Editing a minibinder against an HTH iclR-type domain-containing protein

The target is an HTH iclR-type domain-containing protein from unclassified Candidatus Micrarchaeota.

Target sequence: MTHARQKETSRARLTLDSEVLAKLDSGQFTLYDFLSMAFPFSEEKRRDAMRVLESVQKEPKSFKTLRDELGVPKSALFYLLLALSNAGLVEKEAGKSNAYRLSGVFSANLGKMARWWASRLD

Starting binder sequence: MPLSPEGRAMADAMAKEMVSGFGYNVDEIDSPDGETVRAAYEGFKLFFSRILERPEEEQAARQ

Folding the sequences together gives this model.
């Protein structure tokens, strides 16, 4: 339940929670909905995260290329990529490449949790 | 729909892992200065709770 003192933040969060539940129930949950949970108070970070993920989905891209595409400060992109990497959504290619690509780590971790719960239903 | 104690513990653990992965300090969830990490944590906890809870129509009927 939201507090009156946090009226603007609480209203936005309640709206998001309502939309998340409805979308999960209907199977219409999107990547943006997911990122809204990760960045609850920054639409800019959500959009930048979306742009990074969509961009590297097309092909792996360097830090410089991503910075040029997004037009954001170097430090903002650095911390965004670090957060996405720590969450298992992107990874830096090994070897001589300086490119970032989508990572399967997040998906693999969700699979482990789903299998764990399924085993409880036996 | 209420989760079992095991389901609640799992949703809590998954939410903490997620916010940690995004670079938040999970120790700040209960801090007065932790509004952002707490909001992210509550969102992820709700997300994982719904995923874990949905398999039983009979549980919905018991509310």
């Amino acid at each position: 339940m939201t507090h009156a003192r946090q009226k603007e933040t609480s209203r936005a969060r309640l709206t998001l929670d309502s939309e998340v539940l409805a979308k999960l129930d209907s199977g219409q949950f999107t990547l943006y909905d997911f990122l809204s949970m990760a960045f609850p108070f920054s639409e800019e970070k959500r959009r930048d995260a979306m742009r990074v993920l969509e961009s590297v989905q097309k092909e792996p891209k360097s830090f410089k290329t991503l910075r040029d595409e997004l037009g954001v400060p170097k430090s903002a992109l650095f911390y965004l990529l670090l957060a996405l990497s720590n969450a298992g959504l992107v990874e830096k290619e090994a070897g001589k490449s300086n490119a970032y690509r989508l990572s399967g780590v997040f998906s693999a971790n969700l699979g482990k949790m789903a299998r764990w719960w399924a085993s409880r239903l036996d | 729909m209420p989760l079992s104690p095991e389901g609640r513990a799992m949703a809590d653990a998954m939410a903490k892992e997620m916010v940690s992965g995004f670079g938040y300090n999970v120790d700040e969830i209960d801090s007065p200065d932790g509004e952002t990490v707490r909001a992210a944590y509550e969102g992820f906890k709700l997300f994982f709770s719904r995923i874990l809870e949905r398999p039983e129509e009979e549980q919905a009927a018991r509310q």

All structures and binding effects here are computed rather than measured, and the predictions may be mistaken.

Step 1 makes two edits in the binder's second helix, p.Phe44Met/p.Arg50Val, exchanging an aromatic ring for a flexible chain and a positive charge for a small hydrophobic group. The starting design has no reliable placement on the target, so neither old residue has known contacts. The pair ranks lower. The variant is not reliably placed either, and the loss cannot be assigned to one edit.

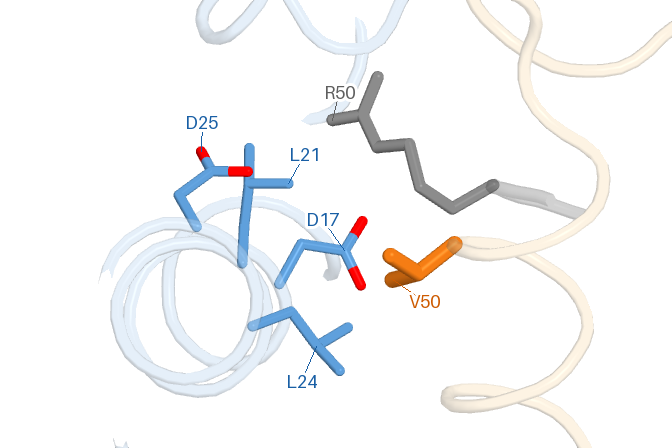
The p.Arg50Val edit near target Asp17, Leu21, Leu24 and Asp25, with the old side chain in gray, the new one in orange and target residues in blue. The close-ups each come from a single predicted structure, whose polar contacts are dashed; only those that persist from model to model count as bonds in the text.

Step 2 returns to the starting design with p.Met14Ser, putting a small polar residue in the first helix in place of a methionine whose partners are unknown. Computed binding stays about the same, and the edit is not kept. With the binding mode still uncertain, this says little about what the position needs.

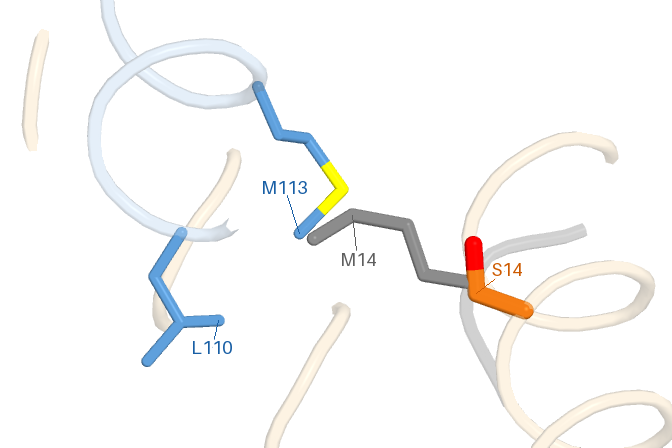
The p.Met14Ser edit beside target Leu110 and Met113.

In step 3, p.Arg50Asn replaces the arginine alone, again with no contacts to go on. Predicted affinity decreases, and the binder remains unsettled. Asparagine is polar but shorter and uncharged, so arginine's reach or charge may matter.

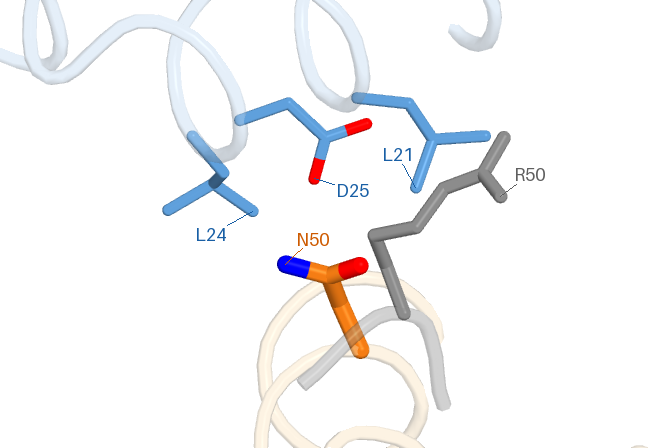
The p.Arg50Asn edit near target Leu21, Leu24 and Asp25.

Step 4 tries p.Phe44Leu, an aliphatic substitute for a ring that has no assigned partners. The edit is expected to hurt. No dependable complex emerges to explain why, though both variants lacking Phe44 have fallen behind the start.

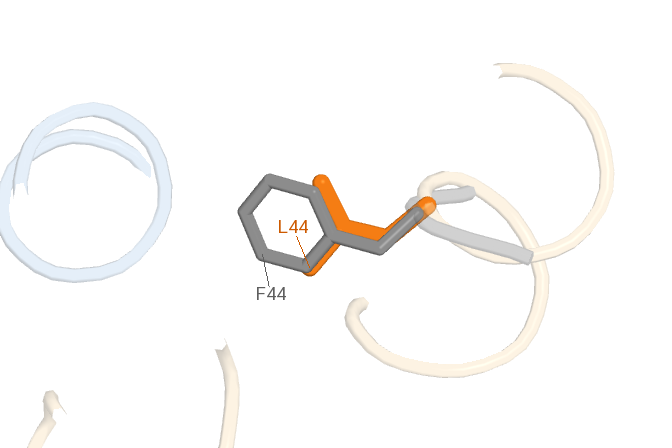
The p.Phe44Leu edit, with the old binder laid onto the new pose and no target residue close enough to draw.

Step 5, p.Phe22Trp, enlarges an aromatic residue in the first helix, whose contacts are likewise undefined. Computed binding goes down. The placement is still too doubtful to supply a reason, and the starting design remains the parent sequence.

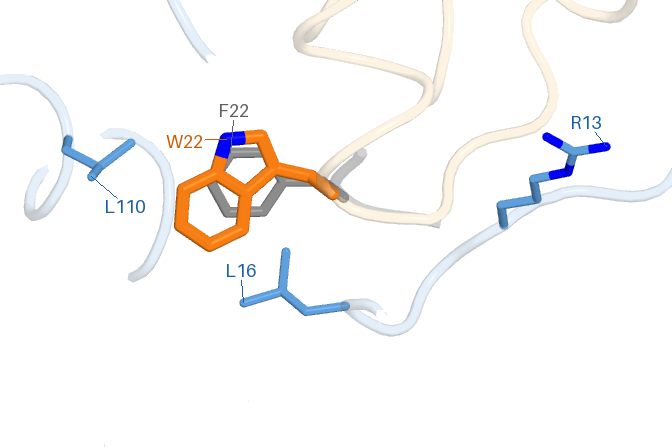
The p.Phe22Trp edit near target Arg13, Leu16 and Leu110, with the old binder laid onto the new pose.

Step 6 is p.Pro55Val, in the second helix, where the proline has no established contact. This variant ranks far higher and becomes the parent sequence. The binder now docks convincingly, with Val55 against target Ala114, Trp117 and Ala118. Proline lacks the backbone NH that a helical hydrogen bond needs, so replacing it may steady the helix. Valine also offers a compact hydrophobic surface that plausibly suits two alanines beside a large ring.

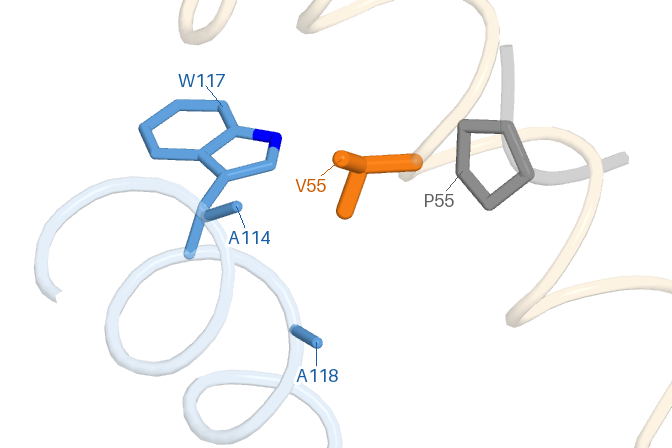
The p.Pro55Val edit at target Ala114, Trp117 and Ala118, with the old binder laid onto the new pose.

Step 7 makes p.Phe22Val. In the parent sequence, Phe22 nestles among target Phe34, Ala38, Phe39, Ala83 and Ala87, a hydrophobic pocket made of two helices and a loop. Predicted affinity decreases sharply, and the binder loses its defined position. Valine is probably too short to span the pocket, which suggests that the ring anchors the complex.

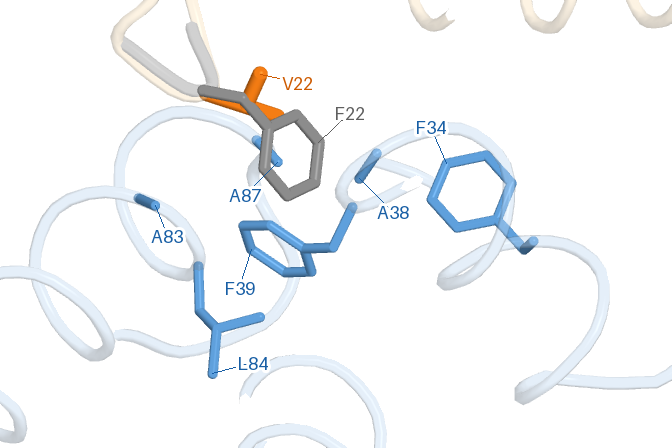
The p.Phe22Val edit among target Phe34, Ala38, Phe39, Ala83, Leu84 and Ala87.

Step 8, p.Phe22Tyr, keeps the ring that contacts this pocket and adds a hydroxyl. The variant ranks far lower, and it too cannot be placed with confidence. A buried hydroxyl needs both room and a hydrogen-bond partner, and this nonpolar site may offer neither.

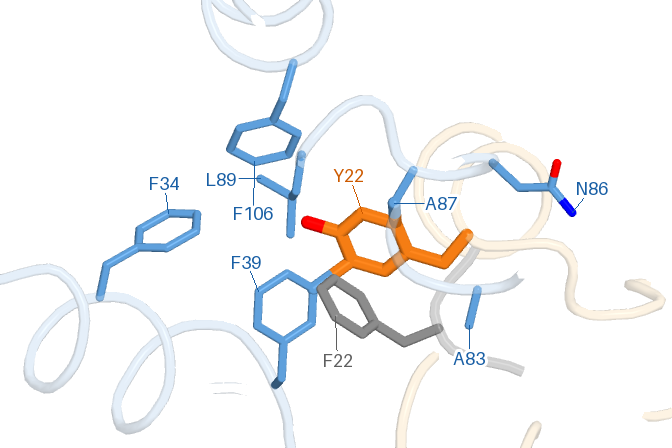
The p.Phe22Tyr edit among target Phe34, Phe39, Ala83, Asn86, Ala87, Leu89 and Phe106.

Step 9 applies p.Leu52Met to a second-helix leucine that rests on target Met113 and Trp117. The change is expected to hurt. Met52 retains Trp117 but loses Met113, which binder Met10 now touches. Branched leucine may fill this spot more snugly than a slender, flexible methionine.

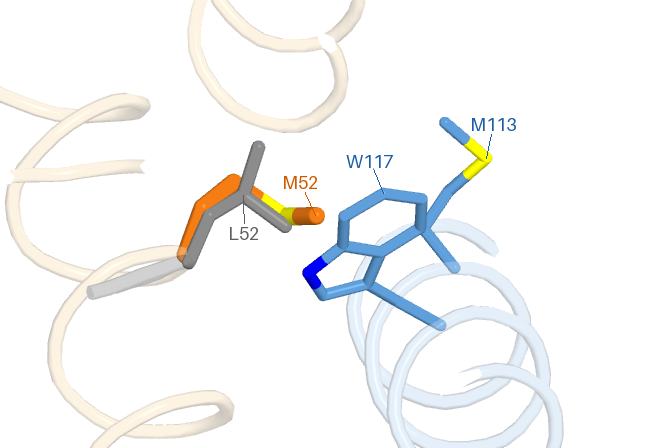
The p.Leu52Met edit beside target Met113 and Trp117.

In step 10, p.Val55Phe puts a ring where valine meets target Ala114, Trp117 and Ala118. Computed binding goes down. Phe55 holds only Ala114, and other contacts disappear: binder Leu46 leaves target Val20, binder Ile51 leaves target Leu110, and binder Leu52 leaves target Trp117. A salt bridge forms between binder Glu35 and target Arg5, but evidently does not compensate. The bulky ring likely shifts the second helix out of its seat.

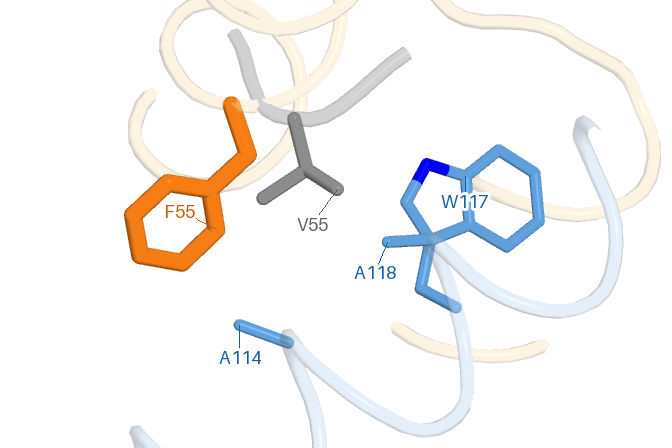
The p.Val55Phe edit facing target Ala114, Trp117 and Ala118.

Step 11 replaces the same valine, with its three partners, by a longer, unbranched residue through p.Val55Met. It ranks lower than the parent sequence. Met55 reaches target Ala114 and Trp117 but misses Ala118. Together with the phenylalanine result, this points to a shallow site that favors a compact side chain.

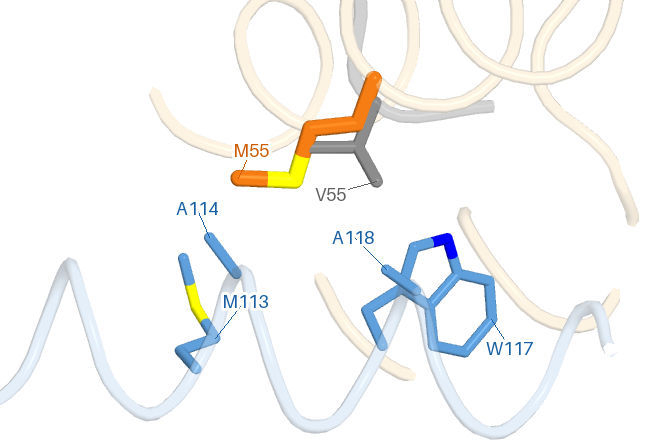
The p.Val55Met edit near target Met113, Ala114, Trp117 and Ala118.

Step 12, p.Gly21Ala, adds a methyl group to a first-helix glycine whose backbone hydrogen-bonds to target Asn86. Predicted affinity increases, and the edit joins the parent sequence. Ala21 keeps that bond and also presses against target Asn86 and Ala87, while binder Glu42 picks up target Arg13. The methyl probably fills a small gap, and alanine's stronger preference for helices may help hold the neighboring Phe22 in place.

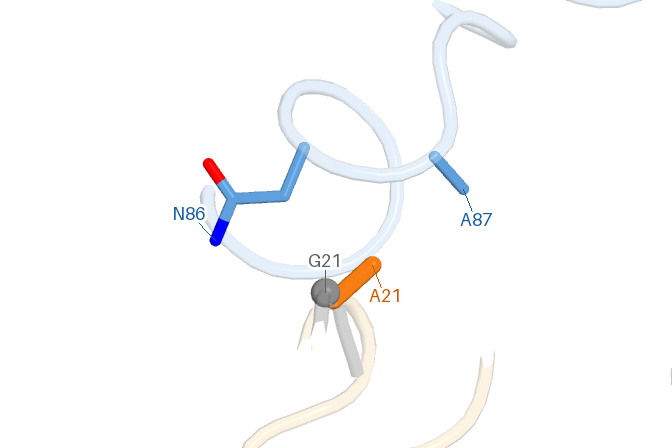
The p.Gly21Ala edit next to target Asn86 and Ala87.

Step 13 makes p.Phe47Asp in the second helix, where the phenylalanine lies against target Leu24, Phe29, Phe34 and Met37. Computed binding goes down steeply, and the complex loses its well-defined arrangement. The likely cause is the cost of stripping water from a charged carboxylate and burying it among hydrophobic side chains.

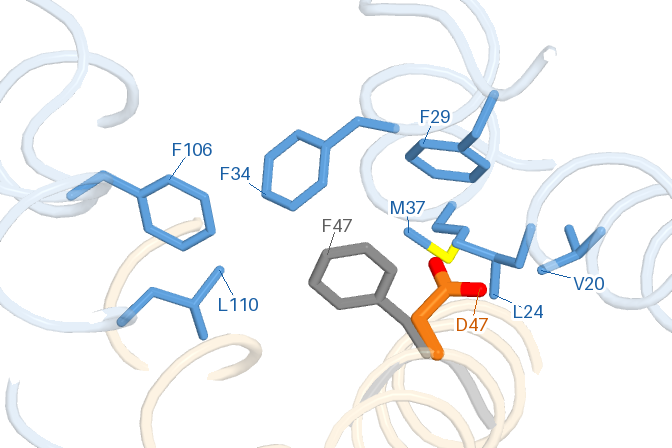
The p.Phe47Asp edit near target Leu24, Phe29, Phe34 and Met37, with the variant laid onto the earlier design's pose.

Step 14, p.Phe47Val, puts a small hydrophobic residue in place of the ring on that same patch. The variant ranks higher and is carried forward. Val47 still touches target Leu24, Phe29 and Met37, though no longer Phe34, and binder Glu42 lets go of target Arg13. These contacts alone do not explain the gain. Perhaps the ring is a little crowded here, and valine eases the fit while keeping the site nonpolar, as aspartate cannot.

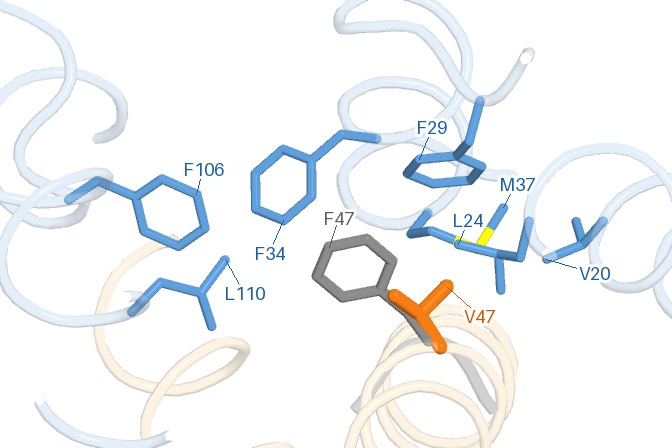
The p.Phe47Val edit near target Leu24, Phe29, Phe34 and Met37.

Step 15 is p.Phe22Met, a flexible replacement for the ring that contacts target Phe34, Ala38, Phe39, Ala83 and Ala87. It is expected to hurt a great deal. Met22 keeps Ala38, Phe39 and Ala83 but loses Phe34 and Ala87, and binder Ala21 also parts from target Ala87. Since smaller, larger, more polar and more flexible substitutes all fall short, the pocket seems to select phenylalanine's particular shape as well as its hydrophobicity.

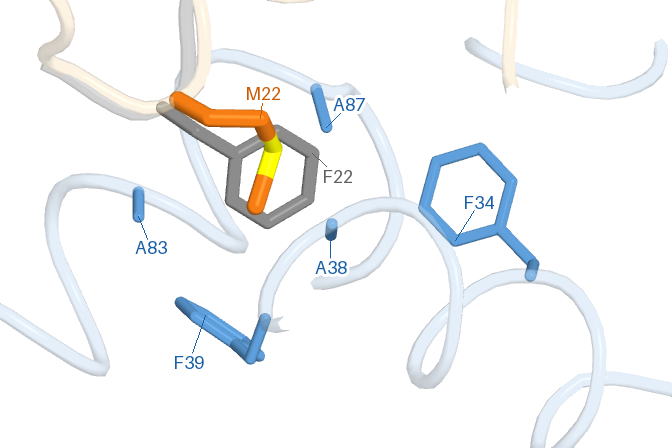
The p.Phe22Met edit among target Phe34, Ala38, Phe39, Ala83 and Ala87.

In step 16, p.Ala21Tyr enlarges the alanine that sits on target Asn86 and Ala87 and hydrogen-bonds to Asn86 through its backbone. Predicted affinity decreases. Tyr21 preserves all these interactions, while binder Met10 loses target Met113. The local contacts offer no clear explanation, but a large ring may nudge the first helix where a methyl already suffices.

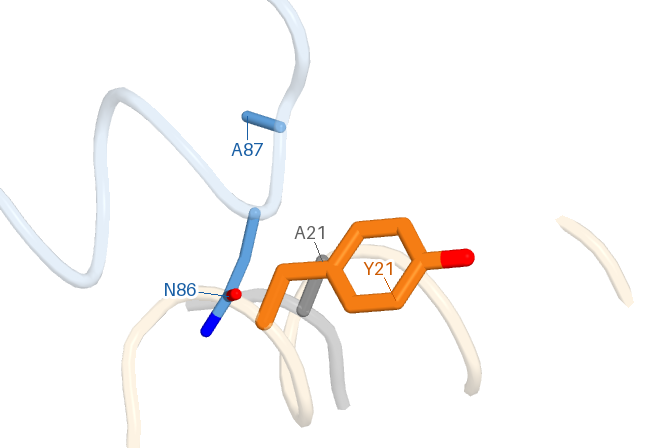
The p.Ala21Tyr edit next to target Asn86 and Ala87.

Step 17 combines p.Ala13Ile/p.Gln59Ala. Ala13, in the first helix, has no consistent contact with the target, whereas Gln59, in the second, touches target Leu121. Together the edits are expected to help, and both enter the parent sequence. Ile13 also lacks a steady partner, and Ala59 still meets Leu121. Alanine might suit that nonpolar neighbor better, or isoleucine might improve the binder's own packing, but neither edit is tested alone, so neither can claim the gain.

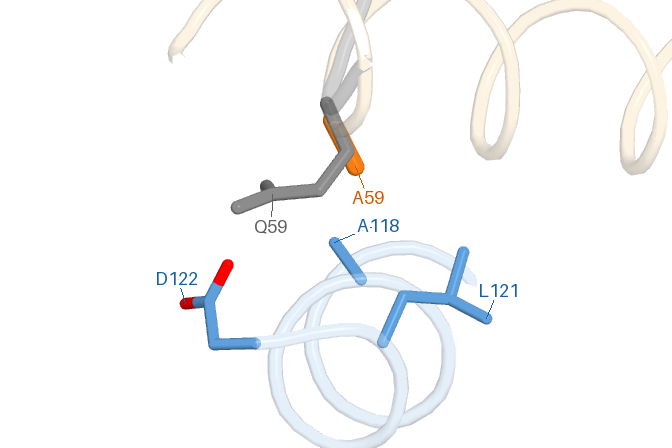
The p.Gln59Ala edit near target Ala118, Leu121 and Asp122.

Step 18, p.Glu35Gln, removes the charge from a second-helix residue that only grazes target Phe41. Computed binding is essentially unchanged, so the parent sequence keeps its glutamate. Gln35 lies more fully against Phe41, but this contact, probably at the edge of the interface, appears to add little.

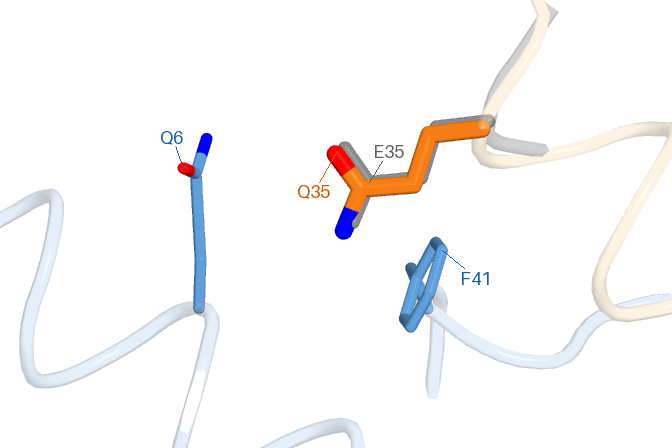
The p.Glu35Gln edit near target Gln6 and Phe41.

The best design overall comes from step 17 and carries p.Ala13Ile/p.Gly21Ala/p.Phe47Val/p.Pro55Val/p.Gln59Ala. It ranks far higher than the start and has a confidently predicted interface.

Final binder sequence: MPLSPEGRAMADIMAKEMVSAFGYNVDEIDSPDGETVRAAYEGFKLVFSRILERVEEEAAARQ

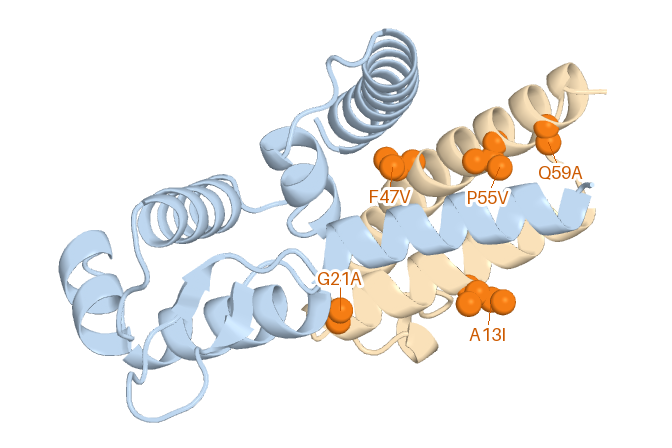
The whole final complex, with the target in pale blue, the binder in pale orange and side chains that differ from the start as orange spheres.

The predictions favor a binder that covers this target's hydrophobic surface with closely fitted side chains from two helices. Binder position 22 calls for phenylalanine in the pocket of target Phe34, Ala38, Phe39, Ala83 and Ala87, and position 21 for alanine against target Asn86 and Ala87. Compact valines do best at position 47, on target Leu24, Phe29 and Met37, and at position 55, on target Ala114, Trp117 and Ala118. Leucine is preferred to methionine at position 52, also beside Trp117.

In the final model, binder Phe44 contacts target Phe34, Met37 and Ala38, and binder Arg50 lies along target Leu21 and Leu24 while forming a salt bridge with Asp25. Both look worth keeping, although their replacements are tested only before the binder has a reliable placement. Further modelled support, untested by edits, includes binder Met18 on target Phe34 and Phe106, a hydrogen bond from binder Glu56 to target Trp117, and a salt bridge from binder Arg62 to target Asp122.

The predictions argue against proline or bulky residues at binder position 55, a large ring at 21, a buried negative charge at 47, and every substitute tried for Phe22, even one as similar as tyrosine.